User: The starting design is a 71-residue minibinder against a bacterial ferrous iron transporter FeoA-like domain-containing protein.

Target: MTASTLATSPLNTTARITDLKGDKVIVSRLREIGFVRGEEVQVRGRAPFGEPILVEIRGAVVALRKTEALCVQL

Starting design: DLAAYREAARVARANGLDAEVSRDEEYGLPQVVLRSPDAPSLSIKIHNPTREGFTPESIQAMKDFLRRESQ

Predicted structure:
């Protein structure tokens, strides 16, 4: 099943980043911490109110805000 | 600037997590690294510790994740 952004990705489902779109400052920061095209990611947890979103990337777990996860296209 | 990171660490510690402010090795970006005292091998990295994203509810969700995944 295809999620359009990391914010909507099903738990424990590996996806690959296709692009980063949205606020320029947010996108720049995501690239710096390793969210780049071609990288595999997996949402490992999501709090009841929708954030933080706990994302596994390159063996580390990173907490993202919903606004950040929305920038990550899958 | 680092004040937000130190405050986030303080809040996390008040809620029972181990917390460290450090810089990542690749870009030197400040981050908060959270760990459960009971299982320090698993961590969560936070690169944007604003007040609105670092609430008691957020901390509890991260505690639950760390406990669940450490078993």
């Amino acid at each position: 099943m295809t999620a359009s952004t990391l914010a909507t990705s099903p738990l424990n489902t590996t996806a690959r980043i296709t692009d980063l779109k949205g606020d320029k400052v947010i996108v720049s920061r995501l690239r710096e911490i390793g969210f780049v095209r071609g990288e595999e990611v997996q949402v490992r947890g999501r709090a009841p109110f929708g954030e933080p979103i706990l994302v596994e990337i390159r063996g580390a777990v990173v907490a993202l805000r919903k606004t950040e996860a929305l920038c990550v296209q899958l | 600037d680092l004040a937000a990171y130190r405050e986030a660490a303080r809040v996390a510690r008040a809620n029972g997590l181990d917390a460290e402010v450090s810089r990542d090795e690749e870009y030197g970006l400040p981050q908060v690294v959270l760990r459960s005292p009971d299982a320090p091998s698993l961590s969560i990295k936070i690169h944007n510790p604003t007040r609105e994203g670092f609430t008691p509810e957020s901390i509890q969700a991260m505690k639950d994740f760390l406990r669940r995944e450490s078993q």

How does it sit on the target?

Model: All structures and outcomes here are computed, with each effect judged by a predicted interface score and nothing measured in a lab.

The binder's third strand pairs with a target strand, its K45 forming backbone hydrogen bonds with target V61 and A63, while binder I44 rests against target L54 and A63. Along the binder's second helix, S58 and M62 meet target P52, A61 touches target A47, F65 covers target R44, L54 and V61, and E69 forms a salt bridge with target R44.

Elsewhere, binder H47 lies against target I33, and binder N48 and T50 hydrogen-bond to target E68 and R65, respectively. Binder Y27 and L29 contact target E32, and binder E26 pairs with target R58.

User: What does A61F do?

Model: This mutant is superior by the score and becomes the working design. Alanine on the second helix reaches only target A47, whereas phenylalanine spreads across G45, R46, A47, P52 and L54. The ring probably buries a surface that a methyl group leaves mostly uncovered.

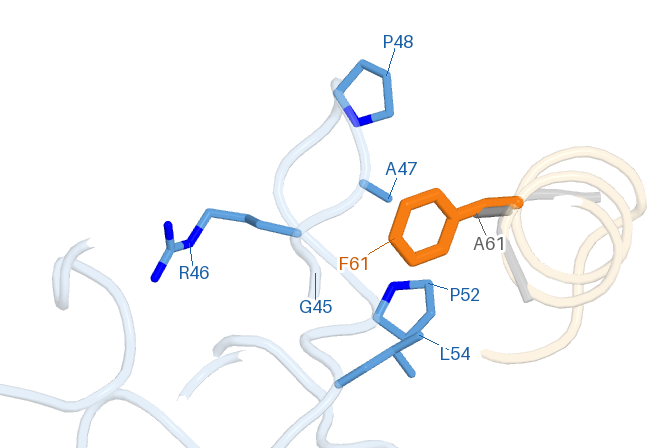
A61F, with the old side chain in gray, the new one in orange, and target G45, R46, A47, P48, P52 and L54 in blue. Dashes in these pictures mark polar contacts in a single prediction; the discussion ignores those that don't recur across predictions.

User: What about Y5F, D24Q and T50E together?

Model: The score is about the same, so none is kept. Binder position 5, in the first helix, makes no lasting target contact either way. Q24 gains a hydrogen bond to the backbone of target E32, while E50 and binder N48 engage target R65 through backbone hydrogen bonds.

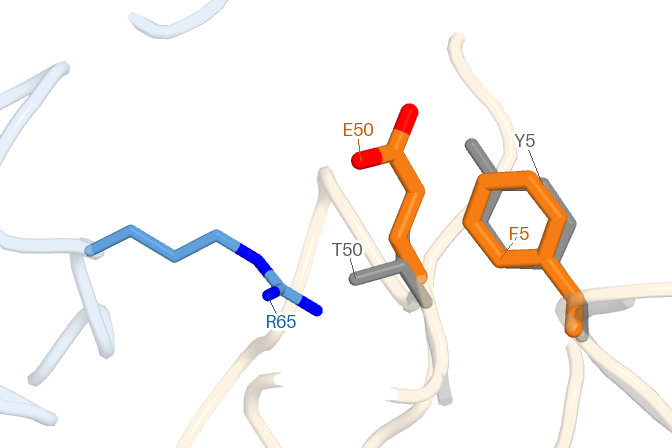
T50E and Y5F, shown with target R65.

User: And F61T?

Model: It is inferior by the score, and F61 stays. Threonine retains only target A47 from the patch the ring covers, and a new hydrogen bond from binder R68 to the backbone of target R44 does not compensate. This supports the idea that broad coverage matters here.

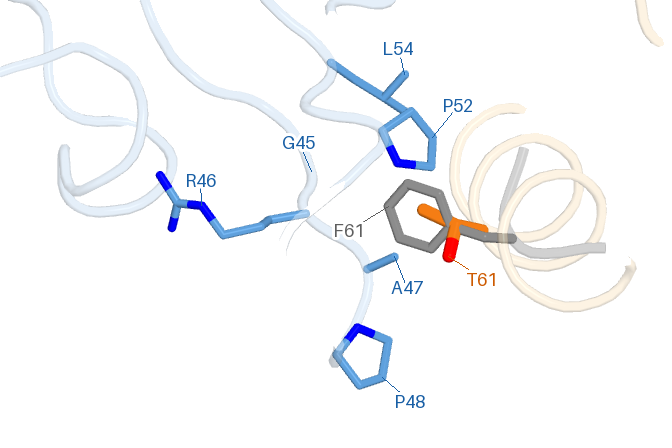
F61T beside target G45, R46, A47, P52 and L54.

User: How does R6E fare?

Model: It comes out level with the working design and is not adopted. Neither side chain at this first-helix position holds a target contact, which may be why reversing the charge matters so little.

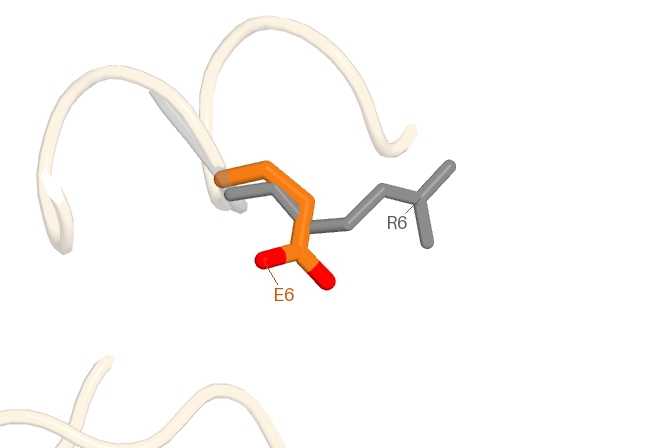
R6E, with no target residue near enough to draw.

User: What happens with T50S, M62I and F65M?

Model: By the score, this mutant is far inferior, and it is dropped. S50 preserves the hydrogen bond to target R65. On the second helix, I62 keeps target P52 but loses L54, which M62 reaches in the working design, and M65 keeps target R44 and L54 but loses V61. Thinner hydrophobic coverage is a plausible cause, even though binder I44 picks up target V61, but no single edit can be blamed.

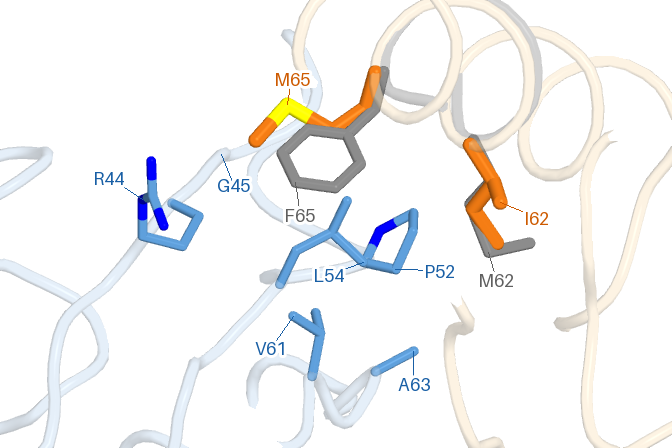
F65M and M62I with target R44, P52, L54 and V61.

User: What does D24Q do alone?

Model: The score barely moves, so D24 remains. Aspartate on the binder's first strand has no stable partner on the target, while glutamine reaches the backbone of target E32. Such a hydrogen bond may do little more than replace one with water.

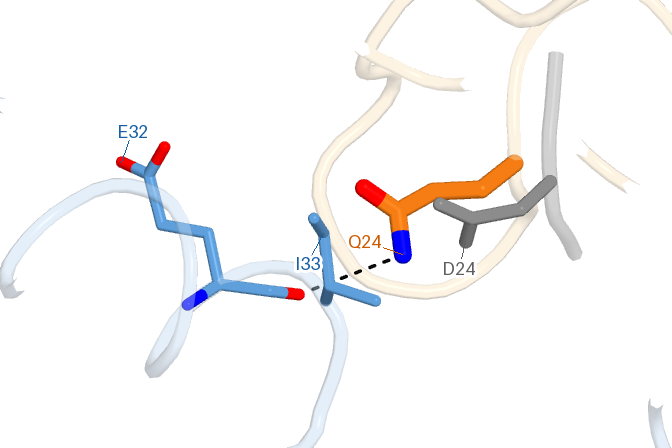
D24Q near target E32 and I33.

User: How about K45W, F61Q and E69Y?

Model: The combination is far inferior by the score and is discarded. The prediction cannot place this binder reliably, so there are no new contacts to interpret. The edits alter the strand-pairing residue, remove the ring at binder position 61 and take away the charge facing target R44, and their effects cannot be separated.

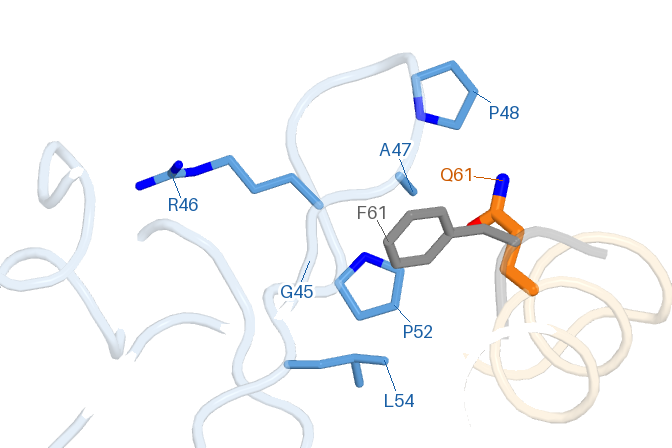
F61Q with target G45, R46, A47, P52 and L54.

User: And K45P?

Model: Proline leaves the design far inferior by the score, so K45 stays. P45 touches target V62 and keeps the backbone hydrogen bond with A63, but the one with V61 disappears. Proline has no amide hydrogen to donate and restricts backbone shape, so it probably disrupts the strand pairing.

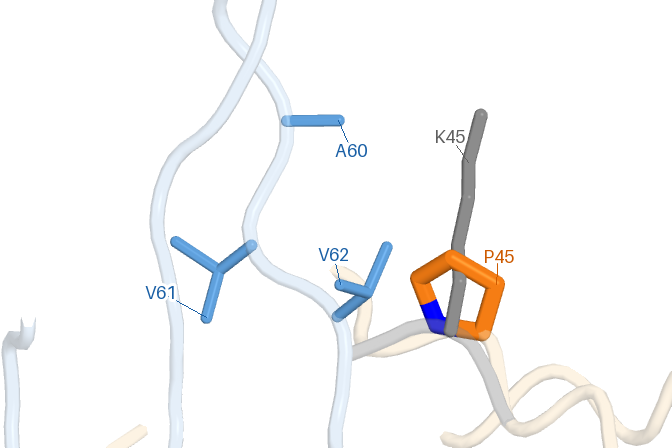
K45P alongside target A60, V61 and V62.

User: What comes of K45F, H47Q and F61Y?

Model: The result is inferior by the score and is not carried forward. F45 maintains the strand pairing and adds contact with target A60 and V62. Q47 still meets target I33 and gains a backbone hydrogen bond with R29. Y61 bonds to the backbone of target R46 but loses P52. Binder I44 also loses target A63, and binder T50 now touches target R65 without a hydrogen bond. These losses may outweigh the gains, though the responsible edit is unclear.

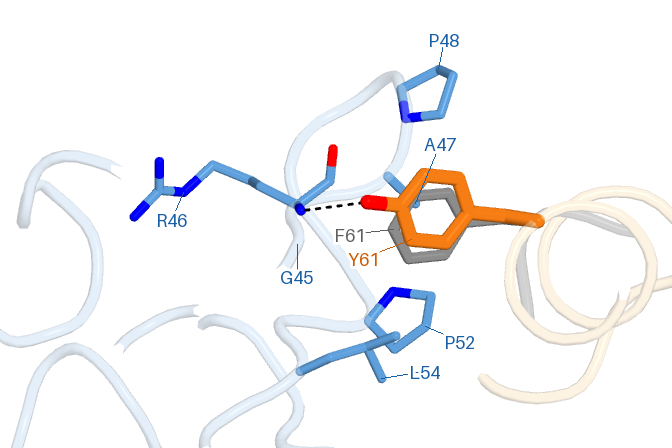
F61Y among target G45, R46, A47, P52 and L54.

User: What is the effect of V11I?

Model: There is essentially no change in the score, and V11 is retained. Both valine and isoleucine sit in the first helix without a persistent target contact.

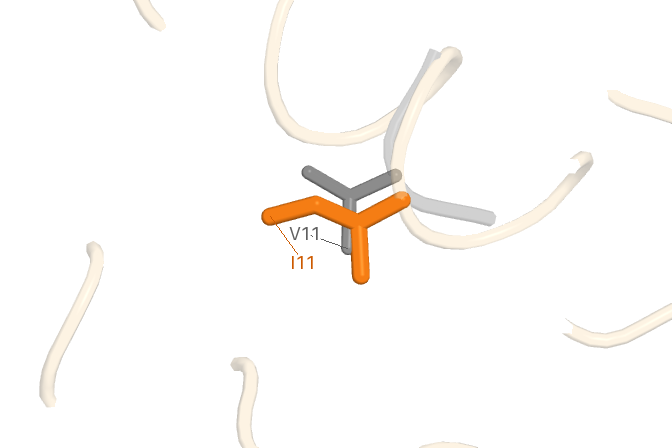
V11I, with no target residue within drawing range.

User: How does H47L compare?

Model: The score rates it inferior, so the loop keeps H47. Leucine holds on to target I33 and adds V62, while binder M62 loses target L54. Histidine's flat, polar ring may suit this spot better, but the contacts do not clearly explain the drop.

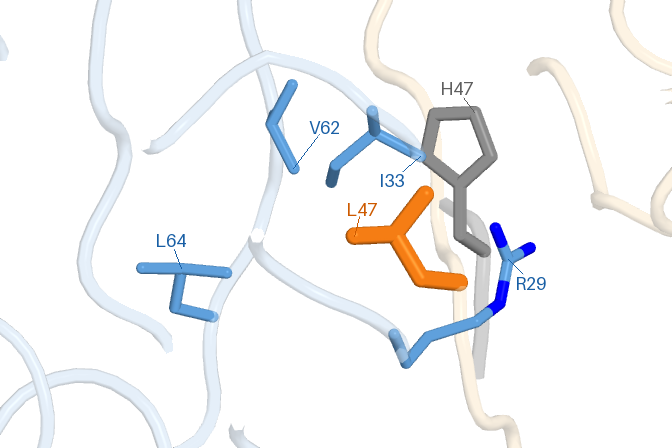
H47L with target R29, I33, V62 and L64.

User: And T50N?

Model: This mutant roughly ties with the working design and is set aside. Threonine's hydrogen bond to target R65 gives way to one involving backbone, as with T50E, suggesting that this loop position tolerates different polar residues.

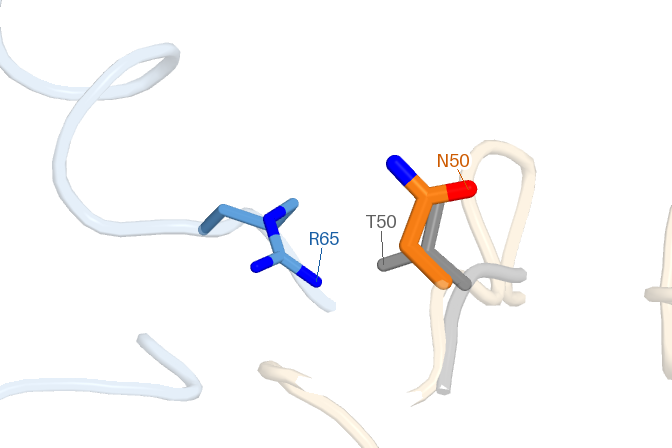
T50N next to target R65.

User: What about E52K?

Model: It scores much the same, so E52 stays. The loop glutamate only grazes target E51 and R65, and lysine only grazes R65. The position is probably too peripheral for its charge to count.

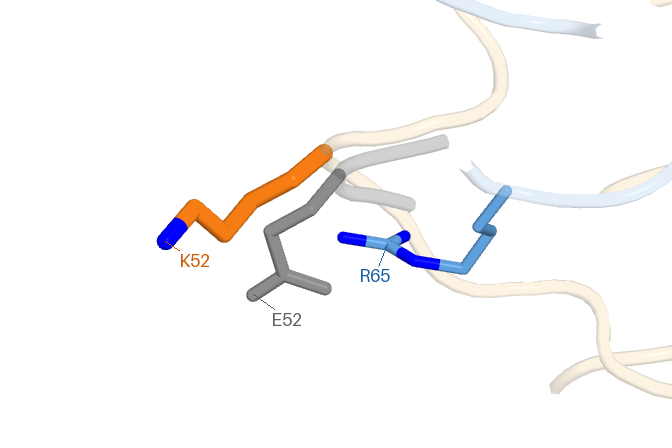
E52K, drawn with target R65.

User: What does G53D do?

Model: The outcome is comparable by the score, and glycine is kept. G53 merely brushes target E51 and R65, whereas aspartate forms a salt bridge with R65. Meanwhile, binder N48 and T50 lose their hydrogen bonds to target E68 and R65, respectively, and binder S58 leaves target P52. The loop seems to exchange one set of interactions for another.

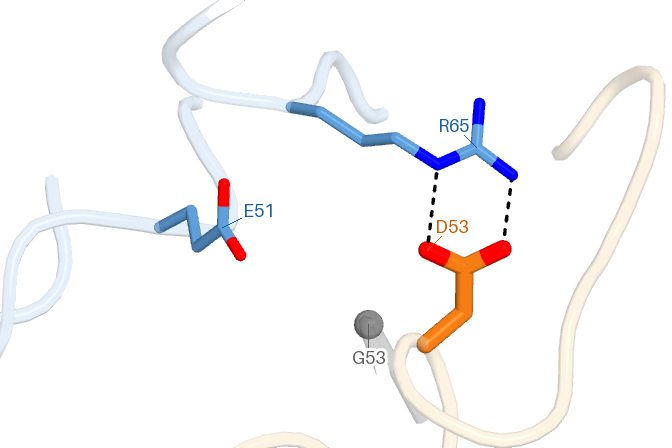
G53D with target E51 and R65.

User: How do S43A, F61W and M62Q fare?

Model: Together they are inferior by the score, and none is adopted. Binder loop position 43 only skims target V61 before and after. W61 reaches target P48 but gives up P52, Q62 loses target L54, and binder S58 also parts from P52. Either an oversized ring or a polar residue beside this hydrophobic patch could be responsible.

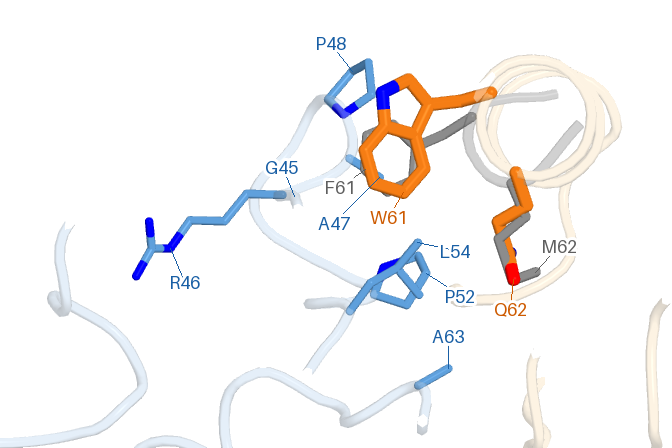
F61W and M62Q with target A47, P48, P52 and L54.

User: What about A3R, F54P and S58D?

Model: By the score this mutant is superior, and it becomes the working design. Binder positions 3, in the first helix, and 54, in a loop, have no sustained target contact before or after, and D58 meets target P52 as serine does. Elsewhere, binder H47 adds target V62 and binder T50 settles against target R65, while binder M62 loses target P52. Proline might stiffen the loop and aspartate might stabilize the start of the second helix, but no edit is isolated and the contacts leave the cause open.

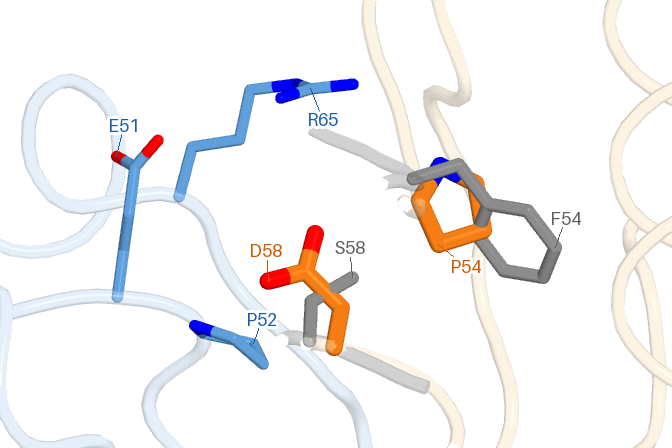
S58D and F54P with target E51, P52 and R65.

User: Which design is best overall?

Model: The one carrying A3R, F54P, S58D and A61F. It is far superior to the starting design by the score, and its interface is predicted with confidence.

Final design: DLRAYREAARVARANGLDAEVSRDEEYGLPQVVLRSPDAPSLSIKIHNPTREGPTPEDIQFMKDFLRRESQ

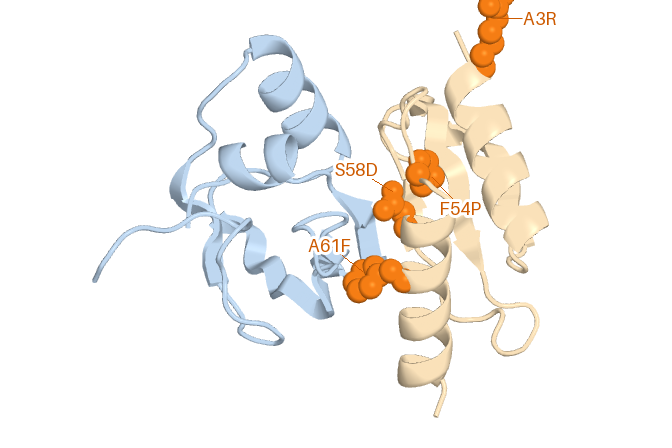
The whole final complex, with the target in pale blue, the binder in pale orange and side chains that differ from the start as orange spheres.

User: What does this target want from a binder?

Model: The predictions favor a paired strand beside a hydrophobic helix face. On the strand, binder position 45 should keep its backbone hydrogen bonds with target V61 and A63, which argues against proline, with nonpolar I44 next to it. On the helix, the clearest preference is phenylalanine at binder position 61, covering target G45 to A47, P52 and L54. Alanine and threonine are inferior there, while tyrosine, tryptophan and glutamine appear only in inferior combinations. Binder M62, F65 and E69 are worth keeping against target L54 and R44, though that evidence also comes from combined edits.

In the loop, the predictions prefer histidine to leucine at binder position 47 and accept several polar residues at 50, facing target R65. Binder R3, P54 and D58 are favored as a set. Extra hydrogen bonds or salt bridges at the rim bring no clear predicted gain, so the priority is to avoid breaking the strand pairing or uncovering the hydrophobic patch.